# Fitting a minibinder to alanine dehydrogenase

Our target was bacterial alanine dehydrogenase, which interconverts alanine and pyruvate. The site combined a largely hydrophobic helix face with neighbouring strands, loops and a leucine-rich stretch.

The target sequence, possibly just one domain: MSEVAGRMAVQIGAHFLTKQGGGSGVLLGGVPGVPKGKVTIIGGGVVGTHAARIALGLGAHVTILDISAKRLSELEDLFGHQIQTLMSNSFNIAESVKEADVVIGAVLIPGAKAPKLVTDEMVSKMRSGSVIVDVAVDQGGVVATADRVTTHDEPVYEKHGVLHYAVATSQVLLPVHQLLPLQM

The starting 69-residue binder: DLASIEEARKMSNEELFIYAYNRFMEIFENGEEVTEYDEDLAIIAFQRALSKGNLKEAHILFSLWLKIS

Predicted complex (target, then binder):
Amino acid sequence: MSEVAGRMAVQIGAHFLTKQGGGSGVLLGGVPGVPKGKVTIIGGGVVGTHAARIALGLGAHVTILDISAKRLSELEDLFGHQIQTLMSNSFNIAESVKEADVVIGAVLIPGAKAPKLVTDEMVSKMRSGSVIVDVAVDQGGVVATADRVTTHDEPVYEKHGVLHYAVATSQVLLPVHQLLPLQM
Amino acid sequence: DLASIEEARKMSNEELFIYAYNRFMEIFENGEEVTEYDEDLAIIAFQRALSKGNLKEAHILFSLWLKIS
Repeated sequence: MSEVAGRMAVQIGAHFLTKQGGGSGVLLGGVPGVPKGKVTIIGGGVVGTHAARIALGLGAHVTILDISAKRLSELEDLFGHQIQTLMSNSFNIAESVKEADVVIGAVLIPGAKAPKLVTDEMVSKMRSGSVIVDVAVDQGGVVATADRVTTHDEPVYEKHGVLHYAVATSQVLLPVHQLLPLQM
Repeated sequence: DLASIEEARKMSNEELFIYAYNRFMEIFENGEEVTEYDEDLAIIAFQRALSKGNLKEAHILFSLWLKIS
């Protein structure tokens, strides 16, 4: 689950960030003379760590937040000066989210709901066309505005000008022939 | 029998999505555990769906992957 889920989260975030995906058109790796995109990852667990690895590979500026100073130290050992680590508190979350082009909610707590760390107000201060990916919304998720599951018919929704992709495991699965009638 | 990863890479876009979907549905329905093969297949199929702009297929694969892994 873990490495692949982190990769998928970053890839889908980068996709929706494009103009074609409905986003601002920021390229995470930038081009010469154009700033790199900023990816903020909430949660330094296995999903968040692999999301960071992929986002760095795409050339983004990466900030990862966690409540464990020990975990932040381990992340610095893994990635060196390539990432910024921050303690997960309301001030650091608010500042990092405000500046992010992509926010990834990667807090998964076995047997418990994740806390709502990213408030509605914080999302309201993000730039239009930014993207939020919350990978465990049916386990609570960490983003207050990621409060409904995206579906295969509506894979993204918008609040405060920010695109939301909230994925969950409760979706009804259909035979493949029922999934393809929209092919043109 | 499962196609090799090399054979999966050679599948058309439609064949690859159908193949990956059916494999992951089999894992889900039978309560199987995902393997390294399934991880590689998920990466390939998901990347293909995104590169062709098929958000529906990408979302389906992502949500199904979370369900089985």

Every binding effect and structure described here was predicted by computation, not measured. Each candidate was made from the best design so far, which we'll call the template.

## 1. Position 64

We began with binder Leu64 to Phe, and predicted affinity rose. Both side chains lay against target Leu173, so perhaps the larger ring covered it better. Nearby, binder Ser63 gained a hydrogen bond to the target backbone while Lys67 lost one. This became the template.

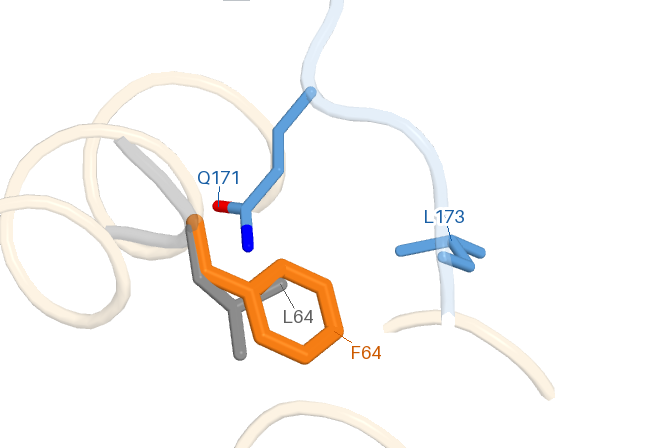
Leu64 to Phe, with the old side chain gray, the new one orange, and target Gln171 and Leu173 blue. Here and below, any dashes link polar atoms that lie close in one sampled model; the description keeps to bonds found in a majority of the models.

## 2. Positions 55 and 62

With Leu55 to Phe and Phe62 to Val, predicted affinity fell sharply. Binder Phe55 reached more of the target, but Val62 lost target Ala5, Ala9 and Tyr165. Valine probably left that hydrophobic pocket underfilled.

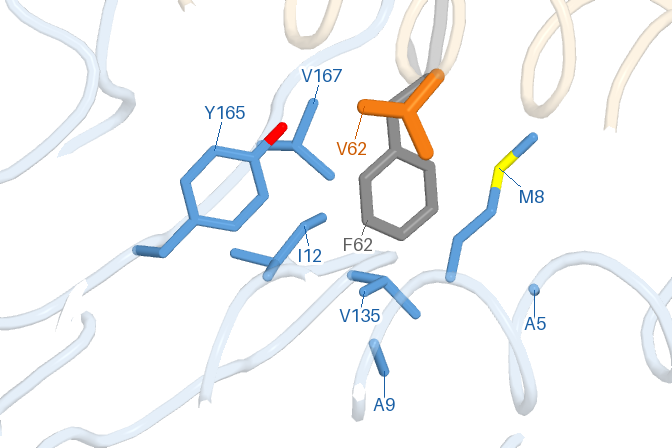
Phe62 to Val among target Ala5, Met8, Ala9 and Tyr165.

## 3. Positions 28, 47, 57 and 64

Next came Phe28 to Tyr, Gln47 to Asp, Glu57 to Gln and Phe64 to Thr. Predicted affinity rose. In the binder's third helix, Gln47 had simply rested against target Gln11; Asp47 hydrogen-bonded to it and formed a salt bridge with target Arg7. The other replacements kept their partners, making the charge pair a plausible explanation, though it was never isolated. All four entered the template.

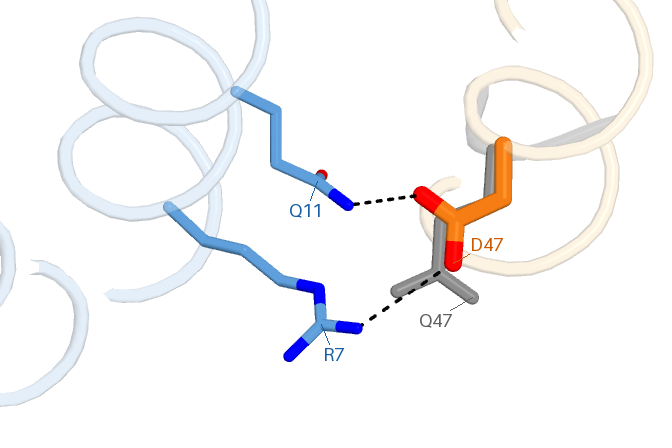
Gln47 to Asp beside target Arg7 and Gln11.

## 4. Positions 21 and 62

Tyr21 to Lys with Phe62 to Met brought a large fall in predicted affinity. Binder Tyr21 had hydrogen-bonded to the backbone of target Leu174 and covered Val176, and lysine did neither. Met62 remained in the pocket but lost target Ala5 and Ile12. Flexible chains seemed poor substitutes for these rings.

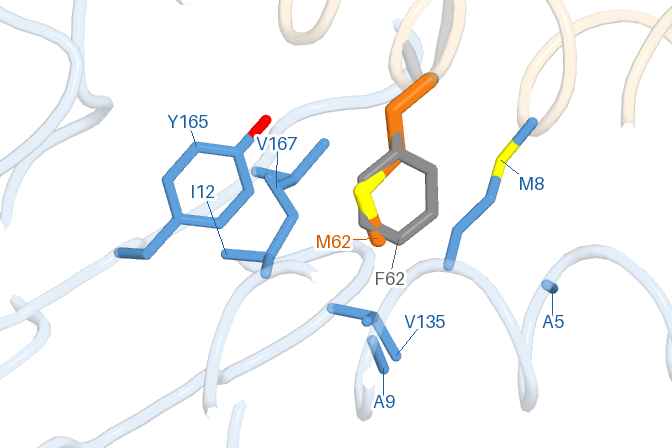
Phe62 to Met among target Ala5, Met8, Ile12 and Tyr165.

## 5. Positions 21, 28, 46 and 47

This candidate combined Tyr21 to Phe, Tyr28 to Val, Phe46 to Tyr and Asp47 to Phe. Predicted affinity fell steeply. The binder could not be placed reliably, leaving no new contacts to interpret. Removing its Tyr21 hydroxyl and Asp47 charge may have contributed.

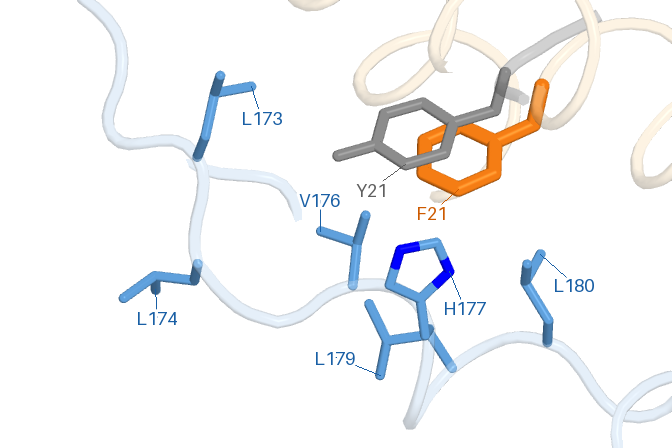
Tyr21 to Phe with target Leu174, Val176 and Leu179.

## 6. Positions 39 and 47

After Glu39 to Val and Asp47 to His, predicted affinity fell. Valine kept contact with target Val4 and removed a negative charge near target Glu3, which should have been welcome. Histidine, however, gave up the bonds to target Arg7 and Gln11, probably the greater cost.

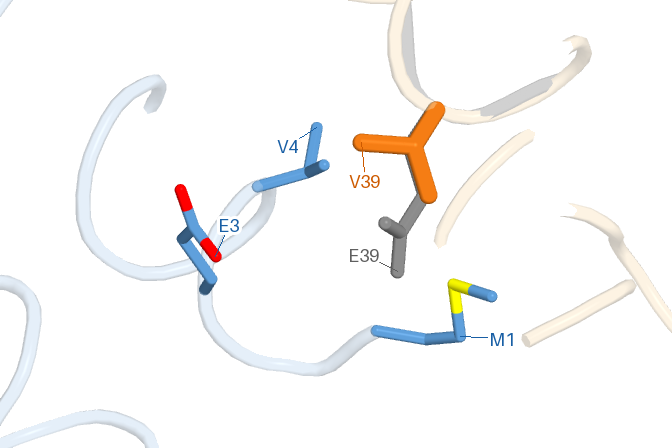
Glu39 to Val near target Met1, Glu3 and Val4.

## 7. Positions 21 and 64

What about Tyr21 to Phe with Thr64 to Gln? Predicted affinity fell a long way. Lacking the hydroxyl, Phe21 lost the hydrogen bond to target Leu174 and held only Val176, while Gln64 merely grazed target Leu173. Other hydrophobic contacts loosened too, suggesting that the tyrosine helped seat this whole region.

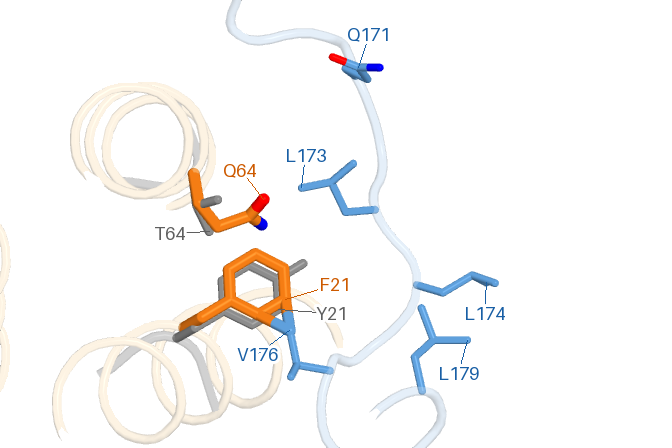
Tyr21 to Phe and Thr64 to Gln around target Leu173, Leu174 and Val176.

## 8. Positions 21, 43, 63 and 66

Together, Tyr21 to Met, Ile43 to Asp, Ser63 to Trp and Leu66 to Ile made predicted affinity fall sharply. Asp43 paired with target Arg7, and Trp63 traded a hydrogen bond to target Gln171 for broad contact around Tyr165. But Met21 lost the Leu174 bond, and Ile66 left target Val135 and Val167. The new contacts apparently could not compensate.

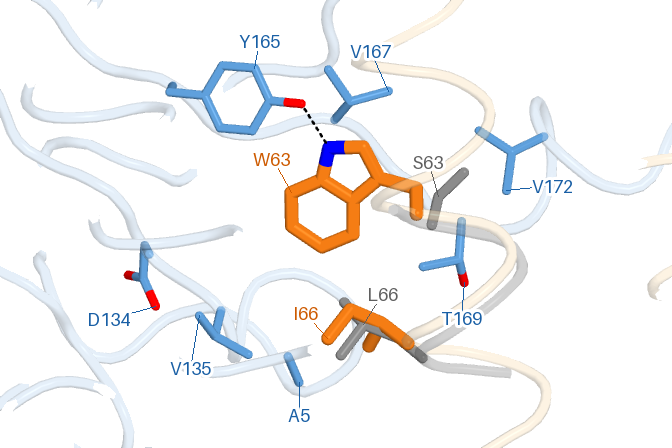
Ser63 to Trp and Leu66 to Ile near target Ala5, Val135, Tyr165 and Val167.

## 9. Positions 14 and 46

For Glu14 to Ala and Phe46 to Glu, the fall in predicted affinity was large. Binder position 14 was peripheral either way. Phe46 had covered target Met8, Gln11 and Ile12, whereas glutamate retained only Met8. A charge likely suited this greasy surface poorly.

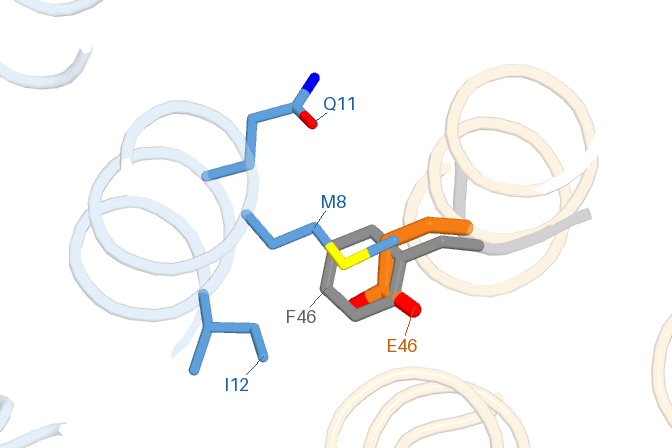
Phe46 to Glu facing target Met8, Gln11 and Ile12.

## 10. Positions 22 and 39

Asn22 to Leu came with Glu39 to Trp, and predicted affinity fell. Leu22 settled against target Val176 and Trp39 added target Met1, so the local contacts did not explain the result. Elsewhere, binder Phe17 and Ile60 lost target Leu180 and Leu179, possibly reflecting a shifted fit.

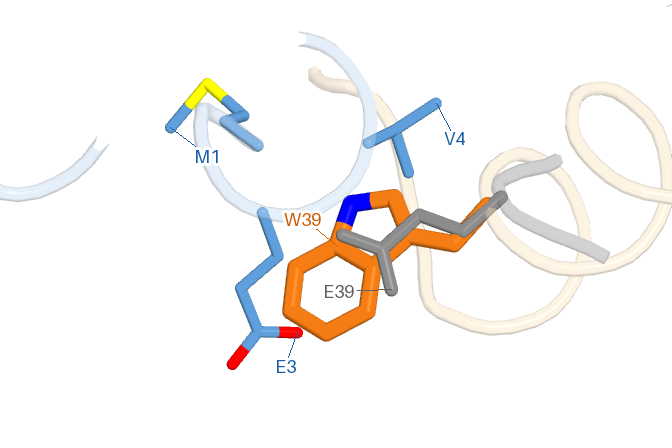
Glu39 to Trp beside target Met1, Glu3 and Val4.

## 11. Positions 28 and 69

With Tyr28 to Glu and Ser69 to Val, predicted affinity fell. Val69 made closer contact with target Met1, and Glu28 still met target Leu173. The contacts offered no clear cause, although setting a carboxylate against leucine may have been costly.

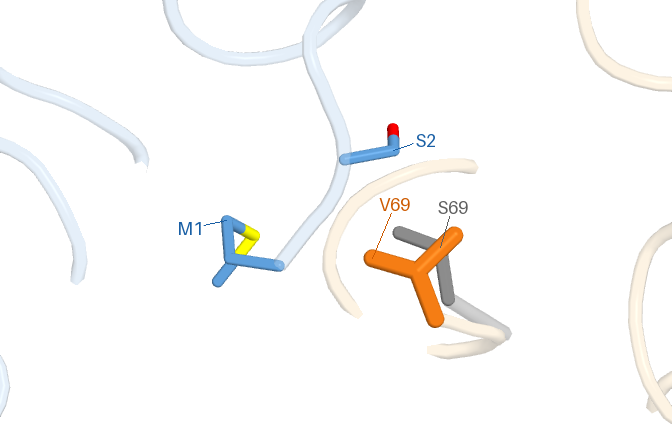
Ser69 to Val near target Met1 and Ser2.

## 12. Positions 39 and 55

Glu39 to Ala and Leu55 to Ser produced a rise in predicted affinity. Ala39 only brushed target Val4, and Ser55 kept target Phe16 while losing His15 and Pro155. Relief of repulsion from target Glu3 might explain it. Valine and tryptophan had also removed that charge, but with more bulk and different accompanying replacements. This candidate became the template.

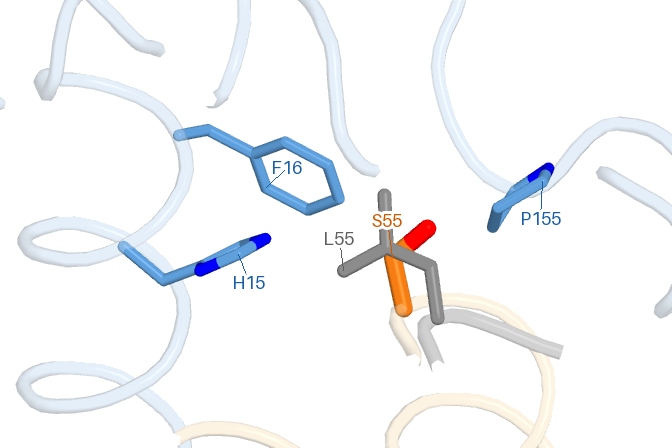
Leu55 to Ser beside target His15, Phe16 and Pro155.

## 13. Positions 14, 62, 63 and 67

Here we had Glu14 to Asp, Phe62 to Leu, Ser63 to Arg and Lys67 to Arg. Predicted affinity fell. Asp14 sat clear of the target, and Arg63 preserved the bond to target Gln171. The likelier costs were Leu62 losing target Ala5, Ala9 and Val167, and Arg67 losing the backbone hydrogen bond to target Thr169.

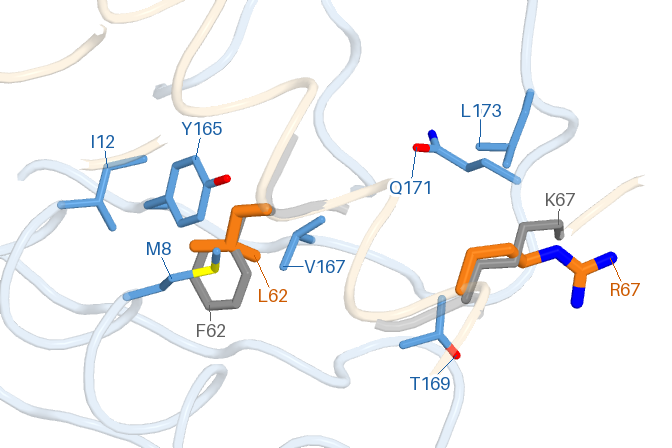
Phe62 to Leu and Lys67 to Arg with target Met8, Val167 and Thr169.

## 14. Positions 18, 47, 62 and 66

Under Ile18 to Asn, Asp47 to Glu, Phe62 to Ile and Leu66 to Ser, predicted affinity fell heavily. No trustworthy arrangement of the complex emerged. Binder Ile18, Phe62 and Leu66 had all met hydrophobic target surfaces, so several patches may have weakened at once.

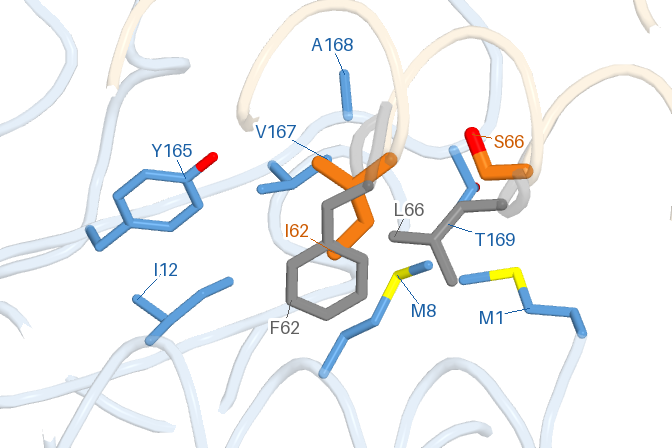
Phe62 to Ile and Leu66 to Ser with target Met8, Tyr165 and Val167.

## 15. Positions 56 and 63

Lys56 to His and Ser63 to Trp gave a steep fall in predicted affinity. His56 exchanged contact with target Asp153 for a backbone hydrogen bond at His152. Trp63 bonded to the target's Ala168 backbone instead of Gln171. Meanwhile, binder Leu50 and Ser55 lost target Ile12 and Phe16, so the bulky ring may have displaced the binder.

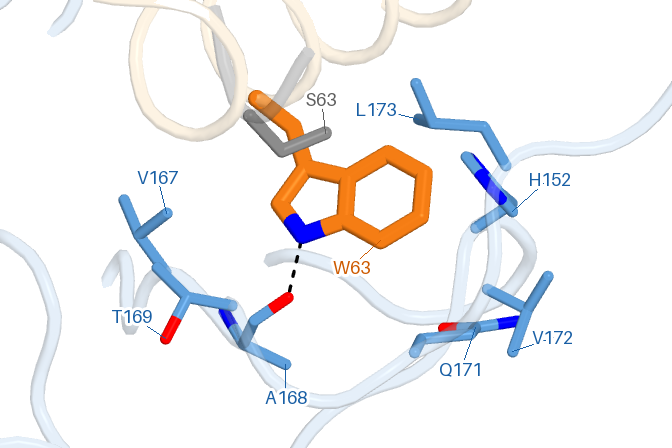
Ser63 to Trp among target His152, Val167, Ala168 and Gln171.

## What this target wanted

Candidate 12 was the best overall, with predicted affinity far above the start. It carried Phe28 to Tyr, Glu39 to Ala, Gln47 to Asp, Leu55 to Ser, Glu57 to Gln and Leu64 to Thr.

Its sequence: DLASIEEARKMSNEELFIYAYNRFMEIYENGEEVTEYDADLAIIAFDRALSKGNSKQAHILFSTWLKIS

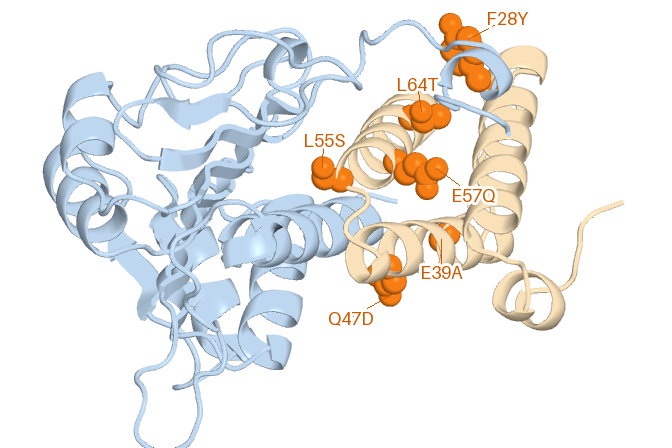
The final complex, with the target pale blue, the binder pale orange, and side chains differing from the start as orange spheres.

Most replacements came in groups, so the lessons for individual positions remain inferences. The predictions favored three aromatic anchors on the binder: Phe62 in the pocket around target Met8 and Tyr165, Phe46 against target Met8 and Ile12, and Tyr21 bonded to the target's Leu174 backbone. Around them, they favored hydrophobic side chains at binder positions 18 and 66, Asp47 paired with target Arg7, Lys67 reaching target Thr169, and small, neutral residues at binder positions 39, 55 and 63.

They argued against shrinking the anchors, setting charges against hydrophobic patches, and placing tryptophan at binder position 39 or 63, even where it added contacts.